# Fitting an antibody to an acidic helical surface

This site poses a problem of charge: its helices mix aspartates and glutamates, which are costly to strip of water, with leucines and a few basic side chains. The target is a bacterial putative DNA-binding protein of the MmcQ/YjbR family, and the binder is an antibody Fv. Every structure and every verdict on binding is computed, not measured.

Target sequence: MDGPEIQAAAMATARELPDVAHEFPFGPEHDVFKVVGRVFLMATEATGEPIITLKCDPDDSHELRRELPSITPGYHVNKKHWISVAAGPGLTPDLVHELVVDSYLLVVEGLARARRPVLPDHLRRLT

Starting design: VH: QVQLVESGAEVKKPGSSVKVSCKASGGPLLRFGISWVRQAPGRGLEWMGRFIFLNDAINYAQNFPGRVTITADKSTSTVYMELRSLTSDDTAVYYCARNRLSGVIDVWGQGTMVTVSS VL: AIRMTQSPSTLSASVGDRVTITCRASQTISNDLAWYQQKPGKAPKLLIYDASYLKSGVPSRFSGSGSGTEFTLTISSLQPDDFATYYCQQYYSGYPLTFGQGTRLEIK

Structure prediction before any mutation:
Amino acid sequence: MDGPEIQAAAMATARELPDVAHEFPFGPEHDVFKVVGRVFLMATEATGEPIITLKCDPDDSHELRRELPSITPGYHVNKKHWISVAAGPGLTPDLVHELVVDSYLLVVEGLARARRPVLPDHLRRLT
Amino acid sequence: QVQLVESGAEVKKPGSSVKVSCKASGGPLLRFGISWVRQAPGRGLEWMGRFIFLNDAINYAQNFPGRVTITADKSTSTVYMELRSLTSDDTAVYYCARNRLSGVIDVWGQGTMVTVSS
Amino acid sequence: AIRMTQSPSTLSASVGDRVTITCRASQTISNDLAWYQQKPGKAPKLLIYDASYLKSGVPSRFSGSGSGTEFTLTISSLQPDDFATYYCQQYYSGYPLTFGQGTRLEIK
């Protein structure tokens, strides 16, 4: 996948998730996706190439960054809990989909139970 | 988080086969694999093989030549391990465990006791 | 296959002690080593991976060190909850996964 394909796949996944808001806080080239006011996906070219930035479990981040060279600590975010994904070997649409869903669910888990979206069965099975 | 639920305990006769299932839920699987690890009573851990979801790759340990078959049903997130030609030396707890692509094992099932006796 | 040898086989210690368990590989495995804790009747639990990286949620009294062929797991101040058997595991690329034979940590 190239950078634009990664961003398009990530945003397509995000649009299918419950209670997602799509915002442009820094202009039309800086896409931010939120669930109940919390960011779970950002897309930008501020690094000089198209990237996405996602919340990630710290242990999963360590593994992903070891195995996939184009995955790095999150750009301008907490580097322990966030990753940035650029074009590189091993990036597939299915992997991008999984990473976006994981980020969304991690953010939802951080919400008070009463504020969490109602999740369809296929997402509930991942929690 | 990720849970691995194995099939129930089994009592088998020598010469027969056993097939243990491992159903995964509660987390991501595509970038992971399922390893099978056994532990005889009072003994250490012995890796048997693995299935990798990303590319359907299967790797086997060499100390079970021709006796182990690992299969998967990706639609149900279920991996199976079949051990053939059982002897009393195969009496053990059989764990399924989620492995990272590197080979680190980060989540374990509850274990399935398999007892081989006449 | 890469053989992993742990020492000691059994270790007795008191609460508050600093304990060290070693693991030796039959060839270099770089830093591709993990440590697991197993309590009786339970599945193993990952403590440390990549020789020295502490898994999230594991108490900071656990630490790992080493590279190449010799590795150590250290518990800086032993707690009653640390009574268990400990296993090292290598995952060097291109080799079957193998475990050390285990070290049983007993609390006096």
């Amino acid at each position: 996948m190239d950078g634009p394909e990664i961003q398009a796949a990530a945003m397509a996944t995000a649009r299918e998730l419950p209670d997602v808001a799509h915002e442009f806080p820094f202009g039309p080239e800086h896409d931010v996706f939120k669930v109940v006011g919390r960011v779970f996906l950002m897309a930008t070219e501020a690094t000089g190439e198209p990237i996405i930035t996602l919340k990630c479990d710290p242990d999963d981040s360590h593994e992903l960054r070891r195995e996939l060279p184009s995955i790095t600590p999150g750009y301008h975010v907490n580097k322990k809990h966030w990753i940035s994904v650029a074009a590189g070997p091993g990036l597939t649409p299915d992997l991008v989909h999984e990473l976006v869903v994981d980020s969304y669910l991690l953010v939802v888990e951080g919400l008070a139970r009463a504020r969490r979206p109602v999740l369809p069965d296929h997402l509930r099975r991942l929690t | 988080q990720v849970q691995l639920v194995e099939s129930g305990a089994e009592v088998k006769k020598p010469g027969s086969s056993v097939k243990v299932s491992c159903k995964a839920s509660g987390g991501p699987l595509l970038r992971f694999g399922i390893s099978w690890v056994r532990q005889a009573p009072g003994r250490g851990l012995e890796w048997m093989g693995r299935f990798i979801f990303l590319n359907d790759a299967i790797n086997y340990a060499q100390n079970f030549p021709g006796r182990v078959t690992i299969t998967a049903d990706k639609s149900t997130s279920t991996v199976y391990m079949e051990l053939r030609s059982l002897t009393s030396d195969d009496t053990a707890v059989y764990y399924c465990a989620r492995n990272r692509l590197s080979g680190v094992i980060d989540v374990w099932g509850q274990g399935t006791m398999v007892t081989v006796s006449s | 296959a890469i053989r992993m040898t742990q020492s000691p086989s059994t270790l007795s210690a008191s609460v508050g002690d600093r304990v060290t368990i070693t693991c030796r590989a039959s060839q270099t495995i770089s830093n591709d080593l993990a440590w697991y804790q197993q309590k009786p009747g339970k599945a193993p639990k990952l403590l440390i991976y990549d020789a020295s990286y502490l898994k999230s949620g594991v108490p900071s009294r656990f630490s790992g060190s080493g590279s190449g062929t010799e590795f150590t797991l250290t518990i800086s101040s032993l707690q009653p909850d640390d009574f268990a058997t400990y296993y090292c595991q290598q995952y060097y690329s291109g080799y079957p996964l193998t475990f050390g034979q285990g070290t049983r940590l007993e609390i006096k």

Numbering is sequential along each chain. Each trial modifies the incumbent, the best design so far.

## Trial 1: heavy-chain Gly26Asp and Arg31Ser

Were the binder to take on heavy-chain Gly26Asp and Arg31Ser, the predicted result would be a large loss of binding. In the incumbent, Gly26 hydrogen-bonds backbone to backbone with target Arg125. Heavy-chain Arg31 forms salt bridges with target Asp60, Glu98 and Asp102 while lying against Leu64, Leu95 and Leu99. The variant cannot be placed reliably, and the swaps' effects are not separable here.

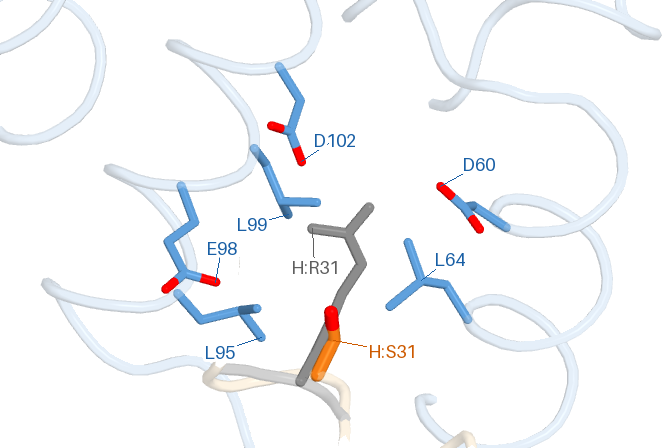
Heavy-chain Arg31Ser (old side chain gray, new orange) is shown with target Asp60, Glu98 and Asp102 (blue). Here and below, any dashes link polar atoms that lie close in one sampled model; only those that persist from model to model count as bonds in the text.

## Trial 2: heavy-chain Gly26Ser

The predicted consequence of heavy-chain Gly26Ser is weakened binding. The backbone bond to target Arg125 gives way to contact with Leu126. In this pose, a side chain may hinder the backbone pairing.

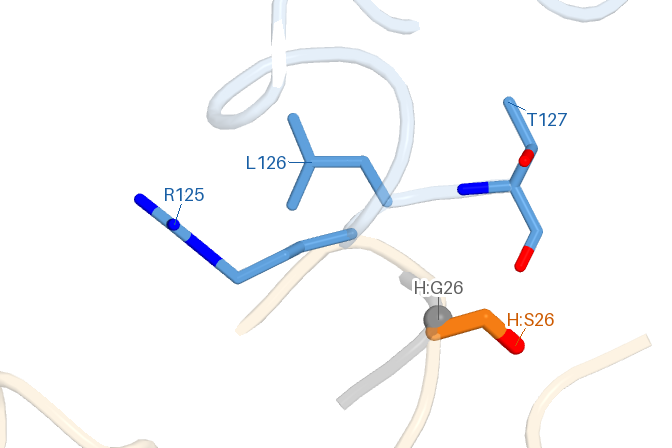
Heavy-chain Gly26Ser is shown with target Arg125 and Leu126.

## Trial 3: heavy-chain Gly26Asp

With the incumbent as the baseline, heavy-chain Gly26Asp sharply lowers predicted affinity. No dependable pose shows what becomes of the bond to target Arg125. This swap alone could account for trial 1, leaving the effect of Arg31Ser unknown.

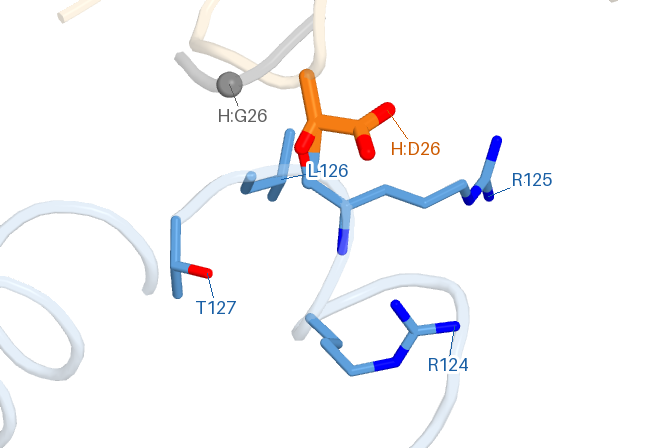
Heavy-chain Gly26Asp appears with target Arg124 through Thr127.

## Trial 4: heavy-chain Arg31His, light-chain Asp32Tyr

Following heavy-chain Arg31His and light-chain Asp32Tyr, the target is expected to be bound less well. The histidine touches target Leu64 and Leu95 and hydrogen-bonds to Glu98, while the tyrosine rests against target Arg66. Both positions give up salt bridges, so either could be responsible.

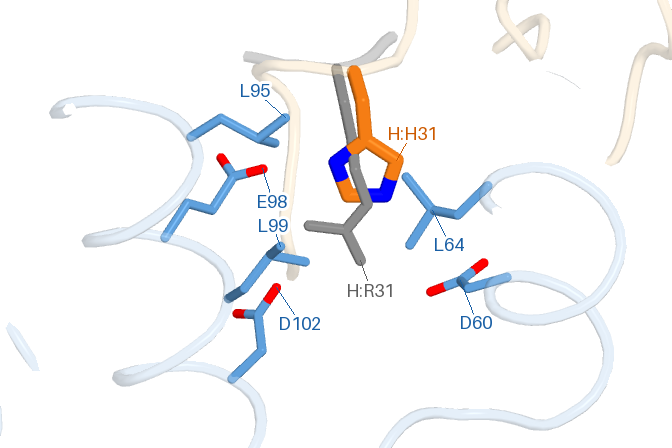
Heavy-chain Arg31His is shown with target Leu64, Leu95 and Glu98.

## Trial 5: heavy-chain Phe32Met and Ser102Leu, light-chain Tyr49Gly

Heavy-chain Phe32Met and Ser102Leu with light-chain Tyr49Gly leave predicted affinity greatly diminished. In the incumbent, Phe32 only grazes target Asp60, but Ser102 hydrogen-bonds to target Glu63, and Tyr49 to target Asp59. Leucine and glycine lack those hydroxyls, a plausible cost, though no trustworthy pose confirms it.

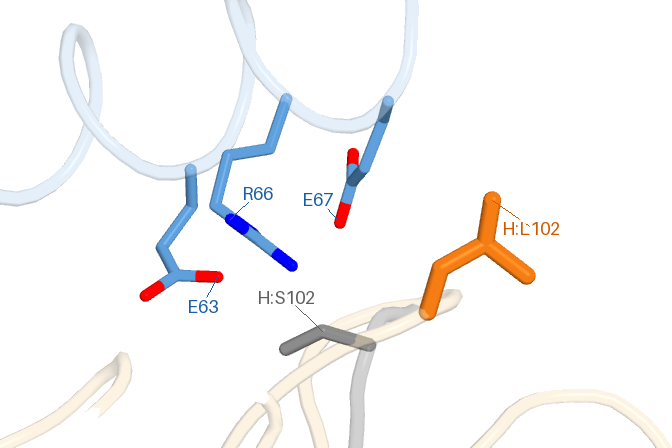
Heavy-chain Ser102Leu appears with target Glu63, Arg66 and Glu67.

## Trial 6: heavy-chain Leu101Ile

Were the binder to adopt heavy-chain Leu101Ile, predicted binding would stay about the same. A backbone bond to target Glu63 fades to marginal contact, and heavy-chain Pro28 leaves target Asp102. Neither contact seems decisive, and the starting design remains the incumbent.

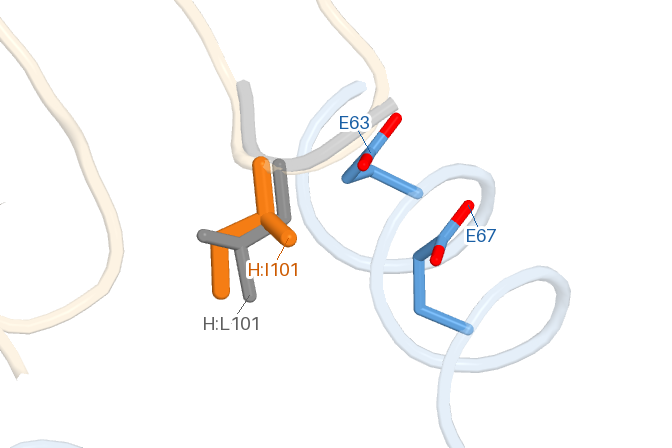
Heavy-chain Leu101Ile is shown with target Glu63 and Glu67.

## Trial 7: heavy-chain Leu30Thr and Ser102Gly

The computed consequence of heavy-chain Leu30Thr and Ser102Gly is weaker binding. Threonine keeps the contacts with target Asp94 and Glu98 and adds a hydrogen bond to the latter. Glycine loses serine's bonds to target Glu63 and its contact with Arg66, which may outweigh that gain.

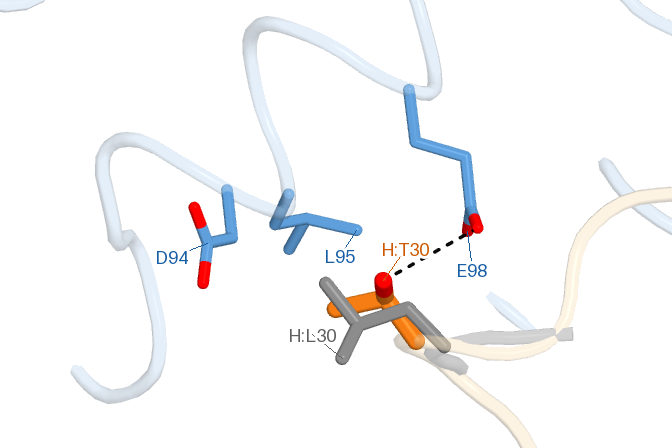
Heavy-chain Leu30Thr appears with target Asp94, Leu95 and Glu98.

## Trial 8: heavy-chain Arg100Gly, light-chain Lys55Arg

Against the incumbent, heavy-chain Arg100Gly with light-chain Lys55Arg greatly raises predicted affinity. Arg100 lies against target Asp59 and Glu63 without a salt bridge, whereas glycine hardly reaches Glu63. Light-chain position 55 only brushes target Asp59 before and after. The contacts do not explain the gain, though shedding a bulky, unpaired arginine might help. Both swaps carry forward.

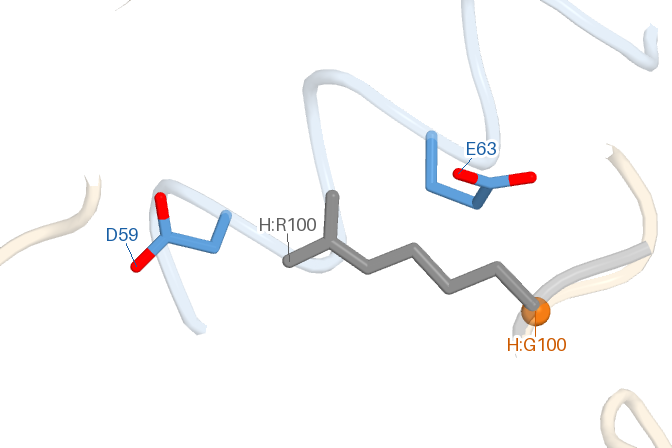
Heavy-chain Arg100Gly is shown with target Asp59 and Glu63.

## Trial 9: heavy-chain Arg31Phe

Following heavy-chain Arg31Phe, the target is predicted to be bound less tightly. The ring still meets target Leu64, Leu95 and Leu99 but cannot form salt bridges with Asp60, Glu98 and Asp102. A new bridge from heavy-chain Arg98 to target Asp60 apparently falls short of compensating.

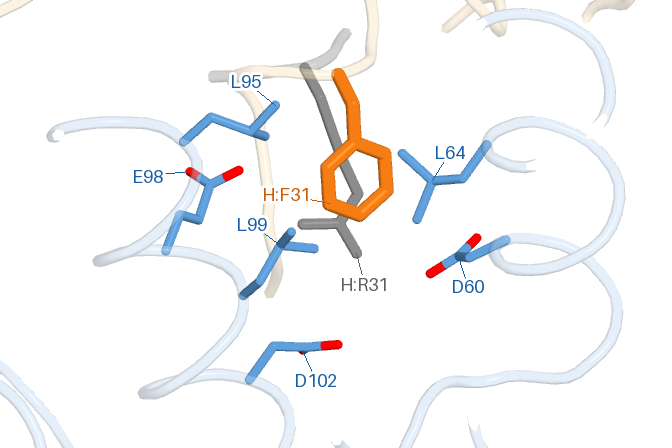
Heavy-chain Arg31Phe appears with target Asp60, Leu64, Leu95 and Leu99.

## Trial 10: heavy-chain Gly26Ser, light-chain Tyr53Arg and Arg55Lys

Heavy-chain Gly26Ser with light-chain Tyr53Arg and Arg55Lys leaves modelled affinity diminished. Serine again trades the bond to target Arg125 for contact with Leu126. The new arginine hydrogen-bonds to target His62 but nears the like-charged Arg65, and light-chain Asp50 approaches target Glu63. These costs may exceed the value of the restored lysine's salt bridge to target Asp59.

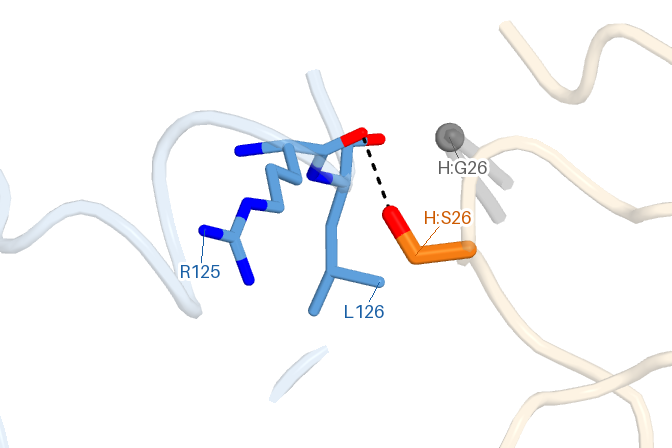
Heavy-chain Gly26Ser is shown with target Arg125 and Leu126, the old binder overlaid on the new pose.

## Trial 11: heavy-chain Pro28Leu and Arg31Phe, light-chain Tyr53Arg

Were the binder to take on heavy-chain Pro28Leu and Arg31Phe with light-chain Tyr53Arg, predicted binding would improve. The pose shifts. Where proline touches only target Glu98, leucine also reaches Asp60, Leu99 and Asp102, all former partners of heavy-chain Arg31. The phenylalanine settles against target Leu64, Glu67, Leu68 and Leu95. Light-chain Arg53 keeps contact with target His62, near Arg65.

Heavy-chain Gln1 gains target Asp57, and heavy-chain Gln3 and Val5 gain target Leu126. Losses include heavy-chain Gly26's bond to target Arg125 and light-chain Asp32's bridge to target Arg66. Since Arg31Phe alone is unfavorable, Leu28 may compensate by covering the vacated surface, but no variant isolates it. All three swaps carry forward.

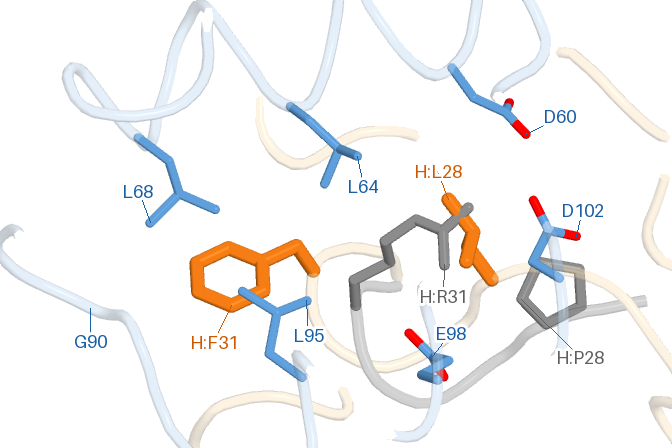
Heavy-chain Arg31Phe and Pro28Leu appear with target Asp60, Leu64, Leu68, Leu95, Glu98 and Asp102.

## Trial 12: heavy-chain Gly100Val, light-chain Arg53His

The expected consequence of heavy-chain Gly100Val and light-chain Arg53His is much weaker binding. Valine presses against target Glu63, which loses its contacts with heavy-chain Phe32 and Ser102, suggesting crowding. The histidine also largely loses touch with target His62, so neither swap can be singled out.

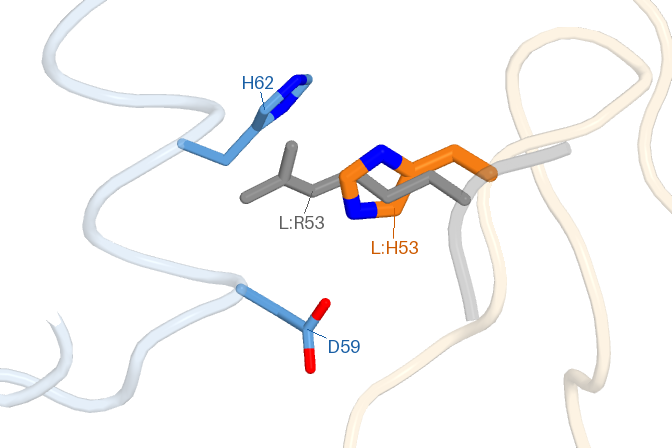
Light-chain Arg53His is shown with target Asp59 and His62.

## Trial 13: heavy-chain Asp106Arg

Relative to the incumbent, heavy-chain Asp106Arg steeply lowers computed affinity. It removes a like-charge pairing with target Asp60 and hydrogen-bonds to the backbone of Asp59. However, heavy-chain Gln1, Gln3 and Val5 lose their hold on target Asp57 and Leu126. The local relief seems to cost more elsewhere.

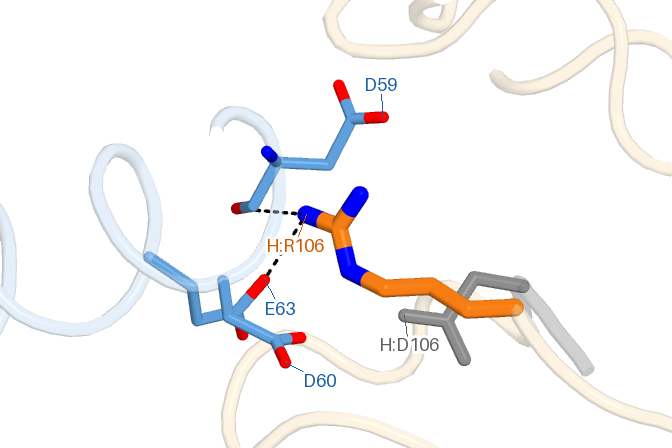
Heavy-chain Asp106Arg appears with target Asp59, Asp60 and Glu63.

## Trial 14: heavy-chain Leu29Lys and Ser102Gly

Following heavy-chain Leu29Lys and Ser102Gly, the target is predicted to be bound far less well. Lysine exchanges a backbone bond to target Glu98 for salt bridges with Asp60 and Asp102, while glycine holds target Glu63 by backbone alone. The pose shifts and the same heavy-chain framework contacts disappear, which may outweigh the new bridges.

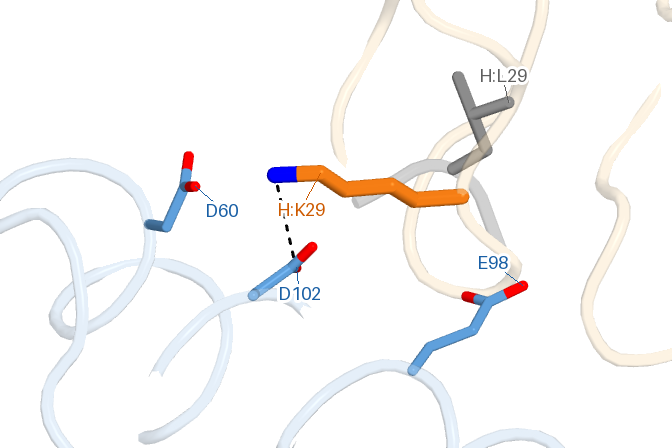
Heavy-chain Leu29Lys is shown with target Asp60, Glu98 and Asp102.

## Trial 15: heavy-chain Leu30Asp

Heavy-chain Leu30Asp leaves predicted affinity far below the incumbent's. Leucine rests on target Asp94 and Leu95; aspartate keeps the backbone bond to Glu98 but sets a negative charge beside Asp94. Repulsion and lost packing, including that of heavy-chain Phe31 on target Leu95, are likely causes.

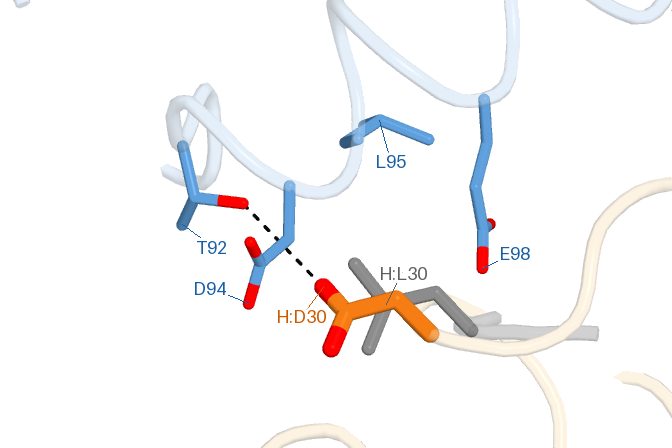
Heavy-chain Leu30Asp appears with target Asp94, Leu95 and Glu98.

## Trial 16: heavy-chain Gly26Ser

Were this incumbent to take on heavy-chain Gly26Ser, the predicted result would be improved binding. After the shift in trial 11, Gly26 has no stable target contact to lose. Serine hydrogen-bonds to the backbone of target His122, and its own backbone bonds to target Arg125. Heavy-chain Gln3 and Ser25 also engage Arg125, while framework contacts with target Leu126 lapse. The changed pose probably explains the contrast with trial 2. The swap carries forward.

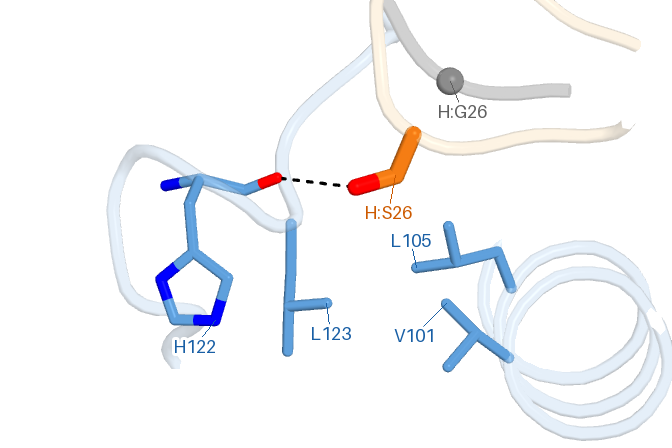
Heavy-chain Gly26Ser is shown with target Val101, Leu105, His122 and Leu123.

## Trial 17: heavy-chain Leu28Tyr, Arg98Asn and Ser102Tyr

The modelled consequence of heavy-chain Leu28Tyr, Arg98Asn and Ser102Tyr is severely weakened binding. Asparagine cannot keep arginine's salt bridge to target Asp60, and tyrosines may be too large where leucine meets target Leu99 and serine meets target Glu63. Without a reliable pose, the cause stays open.

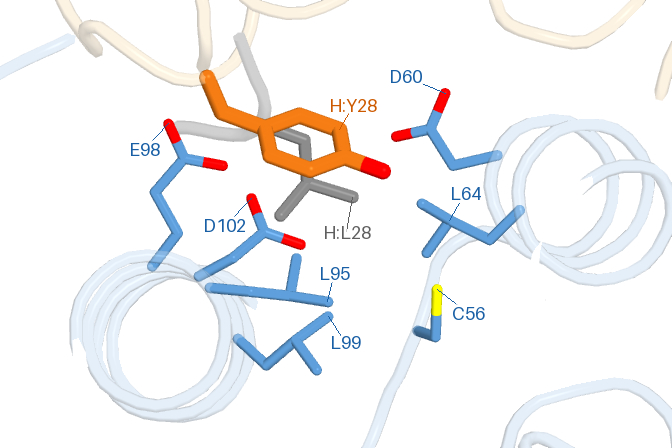
Heavy-chain Leu28Tyr, overlaid on the earlier design's pose, appears with target Asp60, Glu98, Leu99 and Asp102.

## The resulting design

The best design is that of trial 16, predicted to bind far better than the start. It carries heavy-chain Gly26Ser, Pro28Leu, Arg31Phe and Arg100Gly with light-chain Tyr53Arg and Lys55Arg, and its interface is modelled with confidence.

Final design: VH: QVQLVESGAEVKKPGSSVKVSCKASSGLLLFFGISWVRQAPGRGLEWMGRFIFLNDAINYAQNFPGRVTITADKSTSTVYMELRSLTSDDTAVYYCARNGLSGVIDVWGQGTMVTVSS VL: AIRMTQSPSTLSASVGDRVTITCRASQTISNDLAWYQQKPGKAPKLLIYDASRLRSGVPSRFSGSGSGTEFTLTISSLQPDDFATYYCQQYYSGYPLTFGQGTRLEIK

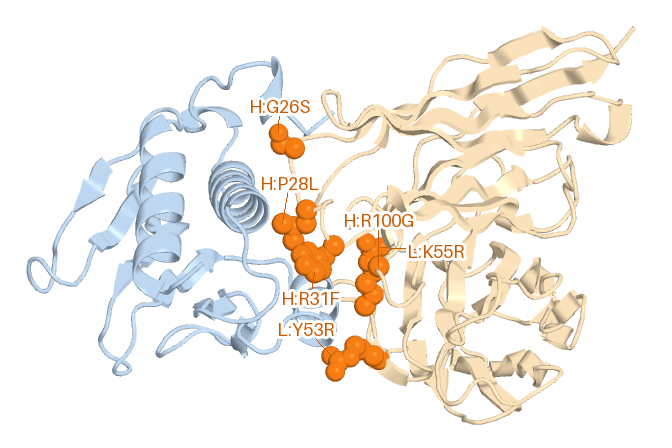
The final complex shows the target in pale blue, the binder in pale orange and the changed side chains as orange spheres.

## What this target wants

The predictions favor hydrophobic side chains at heavy-chain positions 28, 30 and 31, covering target Leu68, Leu95 and Leu99, while backbone at 29 and 30 bonds to target Glu98. Context matters: heavy-chain Phe31 is favored over arginine only alongside heavy-chain Leu28 and light-chain Arg53, and heavy-chain Ser26 only in the pose they produce.

The favored design keeps glycine at heavy-chain position 100 and well-placed polar partners nearby. Heavy-chain Arg98 pairs with target Asp60, heavy-chain Ser102 with target Glu63, light-chain Tyr49 with target Asp59, and light-chain Asp50 with target Arg66. Heavy-chain Gln1 and Gln3 add hydrogen bonds to target Asp57 and Arg125.

On the heavy chain, the predictions disfavor aspartate at 26 or 30 and arginine at 106. Combined swaps also cast doubt on lysine at 29, glycine at 102, and added bulk at 100 or 102. Acidic as this site is, extra positive charge does not reliably improve predicted binding, so each new polar contact should be weighed against what it displaces.